The target is a DUF2218 domain-containing protein from Pseudomonas.

Target sequence: MTVYDAYVNCANPARLMTRLCRHWGHKFTVELDEGRGAVEFPNGRCEFVSEVGLLQVSLRMPEDNQARMQQVVAEHLQRMAGDEPLVIEWRVRLE

Starting nanobody, numbered sequentially along the chain: QVQLVESGGGLVQPGRSLRLSCAASGYSVSDYFQAWYRQAPGKQRELVASIISSGGTNYADSVKGRFTISRDNGKNTVYLQMNSLKPEDTAVYYCNVGLRRYWGQGTQVTVSS

Modelled complex:
């Protein structure tokens, strides 16, 4: 298991997080709380923390799955953001 | 080992400027999310400014147009330039990497006439 983080500047991070978690809630176990969210995938977990103007996205998964799931998560985030372009850069978690 | 050391705080009059510095070690500031938070007495710590690895910045509404976050990759240092300071900016300012993960010790900024 490895963890990668992405820090996404966006206009409404709470809305973005909520929309994505609700989208995936029909397929996966989802948690939503004030300013936080999570999606349980078969092989890992994606977590969200919203701050003013910022969404932290964390992906815990086996290294072999990371590149594919990072792309899946980024594409879904961009879709949920509509016309707002997102810059999503994944970095291995600072330990 | 990640370490963050803030400096540059002090007592200043309203309308003046300060520049805070955050010397980082154990990682490269160009590779990770960097932020400044502040905490006034009796209040929760709040995000003031952030910079992502690609250089994009974000600011709290209360400081937009007055504060600027920047970094010097050669010195592995993150800055907060604070202009047009107000008494409401009085707080301990904390450098952060990894969103609530690693913190410096804090530097006091006091804005008082």
């Amino acid at each position: 298991m490895t963890v990668y983080d992405a820090y996404v500047n966006c206009a409404n991070p709470a809305r973005l997080m909520t929309r994505l978690c609700r989208h995936w809630g029909h397929k996966f176990t989802v948690e939503l709380d004030e300013g936080r969210g999570a999606v349980e995938f078969p092989n890992g977990r994606c977590e969200f923390v919203s701050e003013v103007g910022l969404l932290q996205v964390s992906l815990r998964m086996p290294e072999d799955n990371q590149a594919r799931m990072q792309q899946v998560v980024a594409e879904h985030l961009q879709r949920m953001a509509g016309d707002e372009p997102l810059v999503i850069e994944w970095r291995v978690r600072l330990e | 080992q990640v370490q963050l050391v803030e400096s540059g705080g002090g007592l200043v009059q309203p309308g003046r400027s300060l520049r805070l510095s955050c010397a980082a070690s154990g990682y490269s500031v160009s590779d990770y999310f960097q932020a400044w938070y502040r905490q006034a007495p009796g209040k929760q710590r709040e995000l003031v400014a952030s910079i992502i690895s690609s250089g994009g910045t974000n600011y709290a509404d209360s400081v937009k147009g007055r504060f600027t976050i920047s970094r010097d990759n050669g010195k592995n240092t993150v800055y907060l330039q604070m202009n047009s300071l107000k008494p409401e900016d009085t707080a301990v300012y904390y450098c952060n990497v990894g969103l609530r993960r690693y913190w410096g010790q804090g530097t006091q900024v006091t804005v008082s006439s």

All structures and binding effects here were computed, and none was tested experimentally.

The first trial was L99K, and its predicted affinity trailed far behind that of the starting template. In CDR3, the binder's L99 had rested against target residues Y7, V49, E51 and Q56. Lysine gave up those contacts and sat near the target's R93 in a shifted pose, so lost packing and charge repulsion probably both hurt.

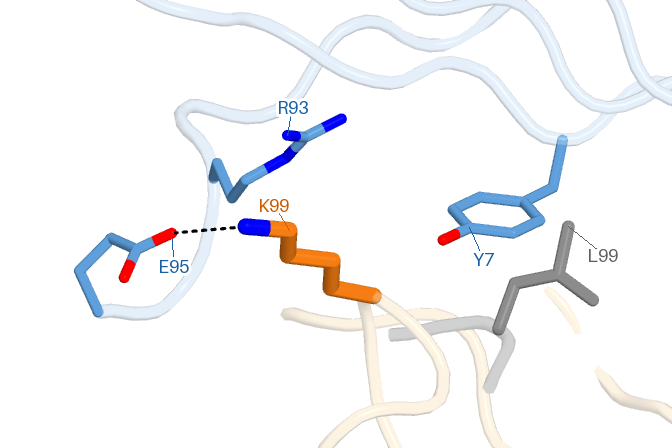
L99K near target Y7, R93 and E95, with the old binder overlaid on the new pose (old side chain gray, new orange, target blue). Only one of the repeated predictions is pictured each time, with dashes for its possible hydrogen bonds; a bond that most other predictions lack is treated as absent in the text.

The Y32W/Y102M variant lost much of its predicted affinity. The binder's Y32 (CDR1) and Y102 (CDR3) had both leaned on target L94, with Y32 also touching target R91 and hydrogen-bonding to the backbone of target V92. The variant could not be placed reliably, and neither substitution could be blamed alone.

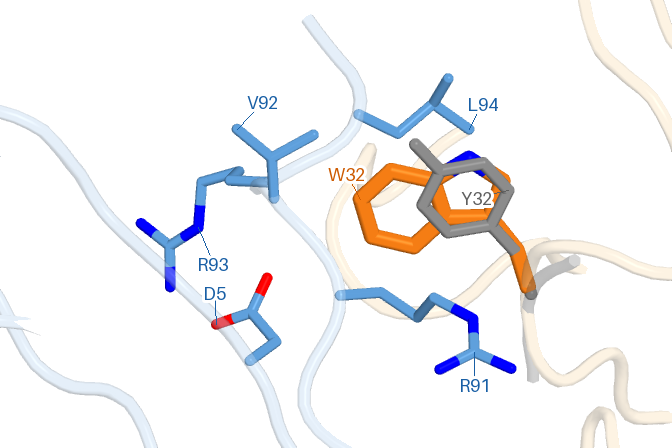
Y32W overlaid on the earlier pose, near target R91, V92 and L94.

Q34N/Y102F: a better binder by prediction, and the new template. Binder position 34, in CDR1, made no consistent target contact before or after, while F102 kept the tyrosine's contact with target L94. The contacts did not explain the gain or show which substitution supplied it.

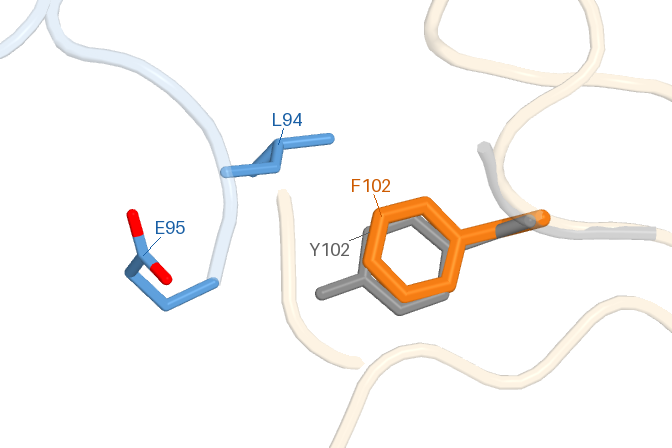
Y102F beside target L94 and E95.

With G56N/F102Y included, the binder was expected to underperform the template badly. In CDR2, position 56 went from grazing target N9 to grazing target V87. The restored tyrosine still met target L94 and added a hydrogen bond to the backbone of target E95, but the binder's framework L47 left target E51. An extra hydrogen bond was no guarantee of improvement.

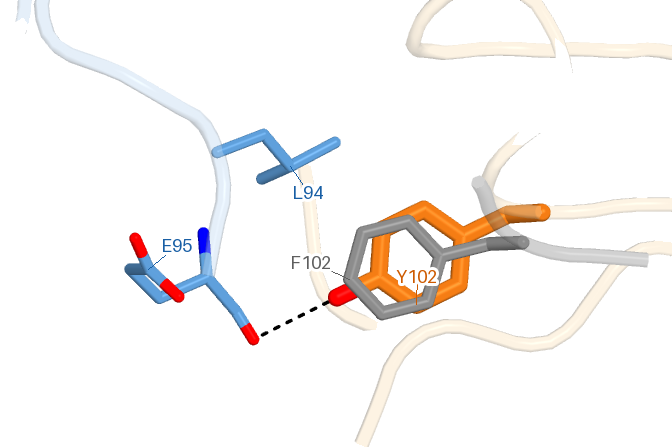
F102Y beside target L94 and E95.

The modelled affinity conferred by Y27D/Y32F fell far below the template's. Both CDR1 tyrosines had contacted target L94, and the variant had no dependable pose. A carboxylate may have suited that nonpolar side chain poorly, though the loss of Y32's hydroxyl could also have mattered.

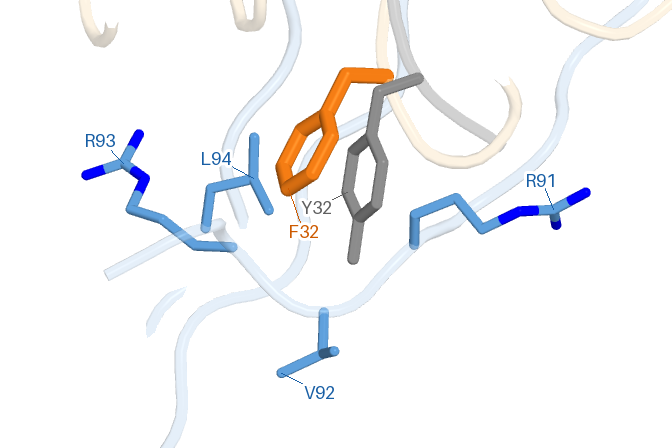
Y32F overlaid on the earlier pose, near target R91, V92 and L94.

The V97L variant suffered a large loss of predicted affinity. The binder's V97, in CDR3, had sat against target L94. No trustworthy complex emerged with leucine, but the longer side chain may have crowded a spot already surrounded by the binder's aromatic rings.

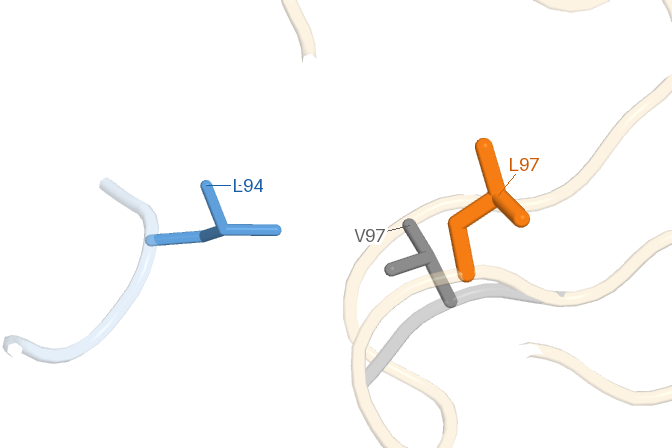
V97L overlaid on the earlier pose, beside target L94.

L99F: a worse binder in the prediction. In this template, leucine touched target V49, E51 and Q56. Phenylalanine kept these and also reached target Y7 and L54. Binder Y37 and S54 gained hydrogen bonds to target E51 and E89, respectively, although binder L47 lost its contact with E51. The ring perhaps fitted less comfortably, but the contacts offered no clear explanation.

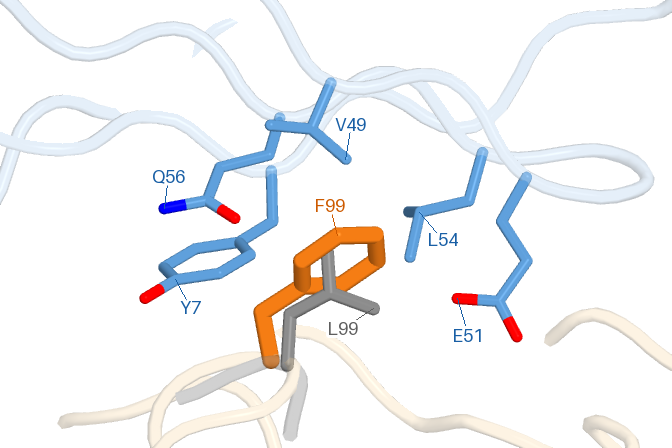
L99F among target Y7, V49, E51, L54 and Q56.

Carrying F33I, the binder was predicted to fall far short of the template. This CDR1 position still touched target Y7 and L54, but binder L99 lost target V49 and E51, and binder L47 also lost E51. Replacing a flat ring with a branched side chain apparently unsettled the neighbouring packing.

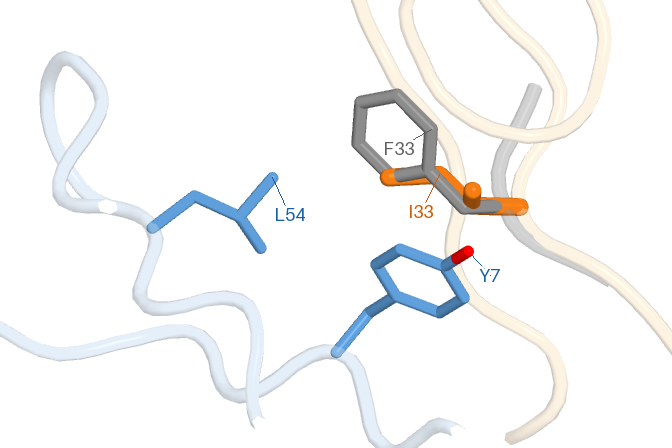
F33I against target Y7 and L54.

The computed affinity conferred by F33Y exceeded that of the template, and the substitution was kept. The ring stayed against target Y7 and L54. In the binder's framework, Y37 gained a hydrogen bond to target E51 and L47 reached target V52, while in CDR1, D31 lost its backbone hydrogen bond to target R91. The new hydroxyl had no evident target partner, so its benefit may have been indirect.

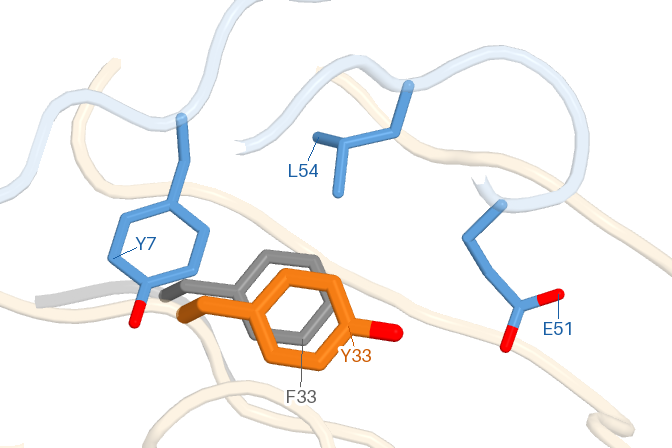
F33Y near target Y7, E51 and L54.

The G56N/V97A variant gained predicted affinity and became the template. Asparagine settled against target N9, which glycine had only brushed, while alanine largely withdrew from target L94. Binder D31 regained its bond to target R91, binder I52 traded target N9 for L54, and binder L99 traded target E51 for Y7. An amide plausibly suited the polar N9, but the smaller residue at 97 might equally have helped the loops settle.

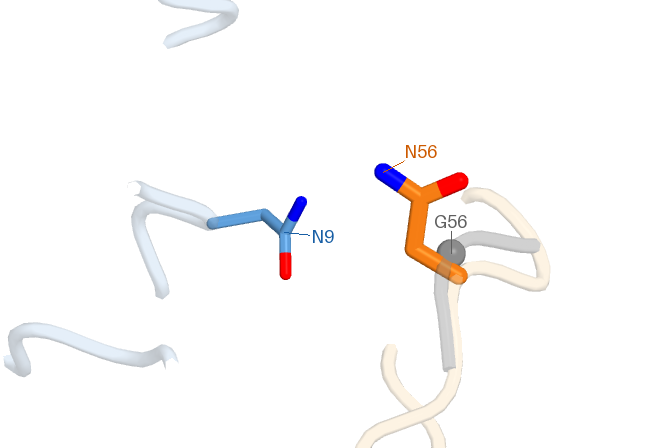
G56N beside target N9.

Y27V/Y33R: a far worse binder, as modelled. The pair removed the binder's rings facing target L94 (from position 27) and target Y7 and L54 (from position 33). No reliable pose was found. Lost aromatic packing was a reasonable guess, though the two effects could not be separated.

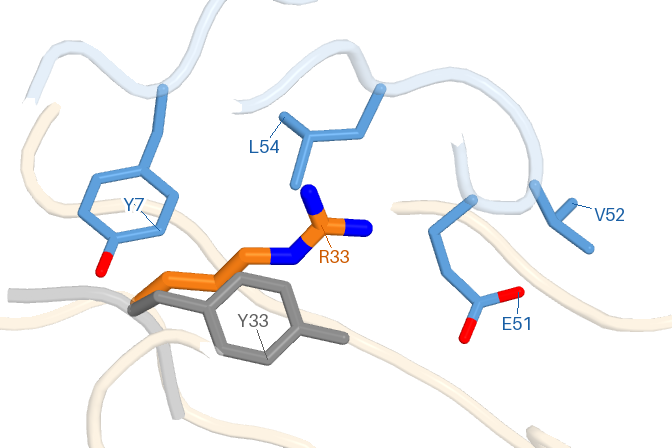
Y33R overlaid on the earlier pose, near target Y7, E51, V52 and L54.

With Y33F in place, the binder was expected to track the template closely, and the template kept its tyrosine. Either ring lay against target Y7 and L54, and binder L99 recovered its contact with target E51. The hydroxyl's earlier advantage therefore seemed to depend on the surrounding sequence, with the ring itself mattering more.

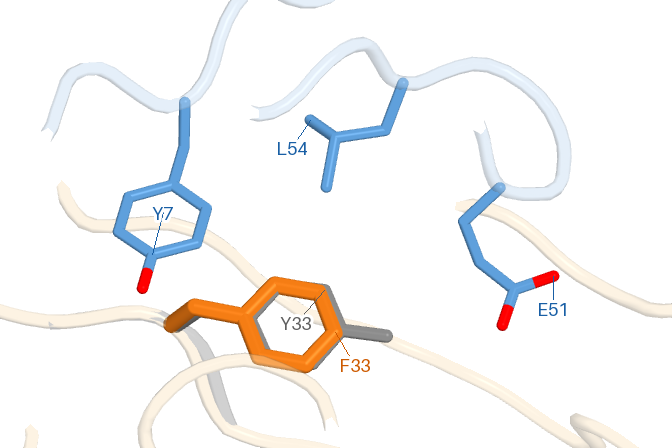
Y33F near target Y7, E51 and L54.

The predicted affinity of Y27N/F102H trailed the template's by a wide margin. The binder's N27 still touched target L94, but H102 made no lasting contact where phenylalanine had covered target L94 and E95. Binder V2 also lost target L94, and binder L99 lost target Y7. In CDR3, R101 gained a salt bridge to target D5, while R100 approached the like-charged target R36. Thinner nonpolar cover around L94 was a likely cause.

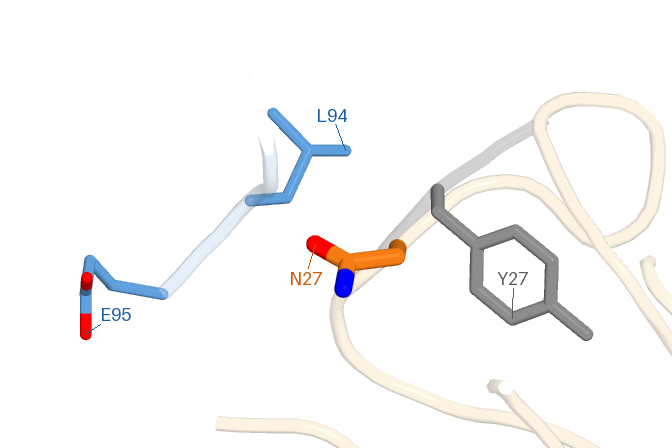
Y27N near target L94 and E95.

The F102Y variant lost predicted affinity heavily. Packing against target L94 and E95 gave way to a hydrogen bond with L94's backbone, and binder Y32 lost its bond to the backbone of target V92. This trial isolated the hydroxyl, which perhaps pulled the ring out of position. It also suggested that position 102 had contributed to the outcomes of Q34N/Y102F and G56N/F102Y.

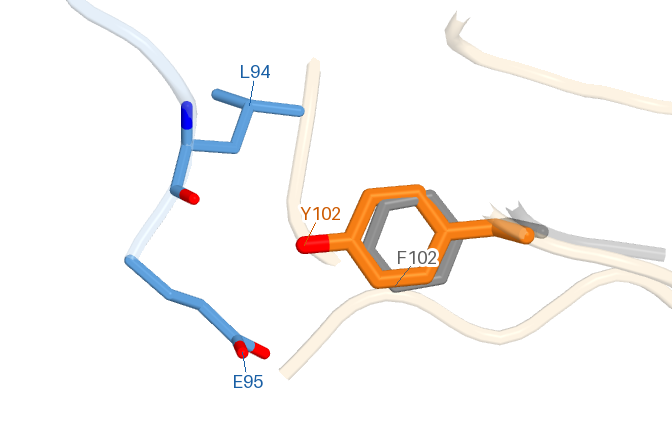
F102Y next to target L94 and E95.

D31S/N56S: a weaker predicted binder. The binder's S31 kept the hydrogen bond to target R91, as it came from the backbone, but the shorter S56 only skimmed target N9. Binder I52 and L99 both left target Y7, and binder Y32 lost its bond to target V92. Shorter reach at 56 could have explained this, although D31S was not ruled out.

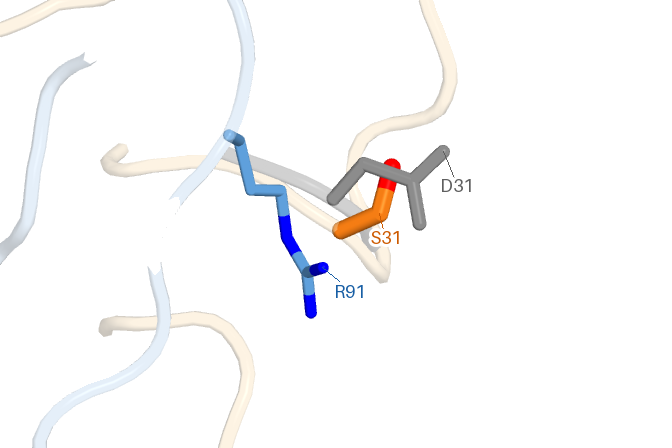
D31S beside target R91.

With N56R included, the binder was expected to underperform the template severely. Asparagine had fitted against target N9, whereas the arginine variant could not be positioned with confidence. A long, charged side chain was probably more than this spot could accommodate.

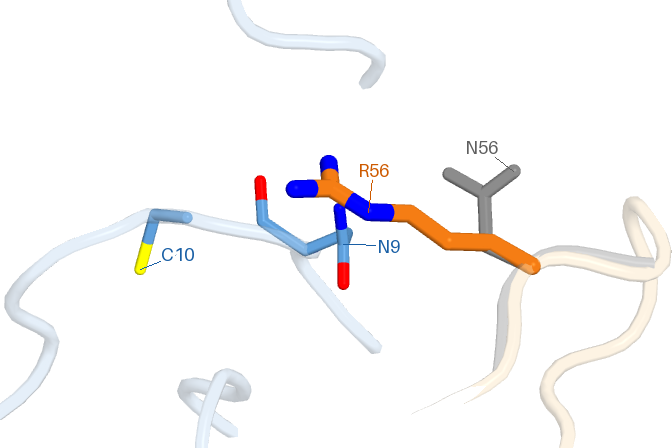
N56R overlaid on the earlier pose, near target N9 and C10.

The best design overall carried F33Y/Q34N/G56N/V97A/Y102F. It had a confidently modelled interface and was predicted to bind far better than the starting nanobody.

Final sequence: QVQLVESGGGLVQPGRSLRLSCAASGYSVSDYYNAWYRQAPGKQRELVASIISSGNTNYADSVKGRFTISRDNGKNTVYLQMNSLKPEDTAVYYCNAGLRRFWGQGTQVTVSS

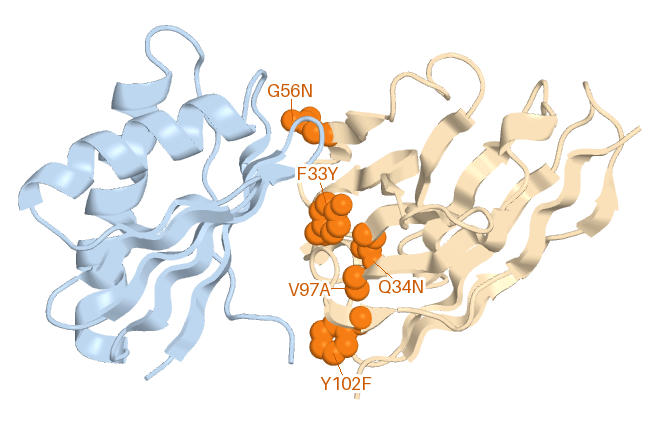
The final complex, with the target pale blue, the binder pale orange and the side chains that differ from the start as orange spheres.

For this target, the predictions favored nonpolar cover around its L94, supplied by binder V2, Y27, Y32 and F102. Phenylalanine beat tyrosine at 102, and nearby position 97 accepted valine or alanine but not leucine. Every variant that replaced Y27 or Y32 fared badly, though always as a double substitution.

On the target's strands, the predictions favored a phenylalanine or tyrosine at binder position 33 against target Y7 and L54, and leucine at 99 against target Y7, V49 and Q56. Asparagine at 56, facing target N9, was part of the best combination. The binder's Y37 and R100 met target E51 with a hydrogen bond and a salt bridge, though neither was varied. The changes to avoid were positive charge at binder positions 56 or 99, extra bulk at 97 or 99, loss of the ring at 33 and a polar group on the ring at 102.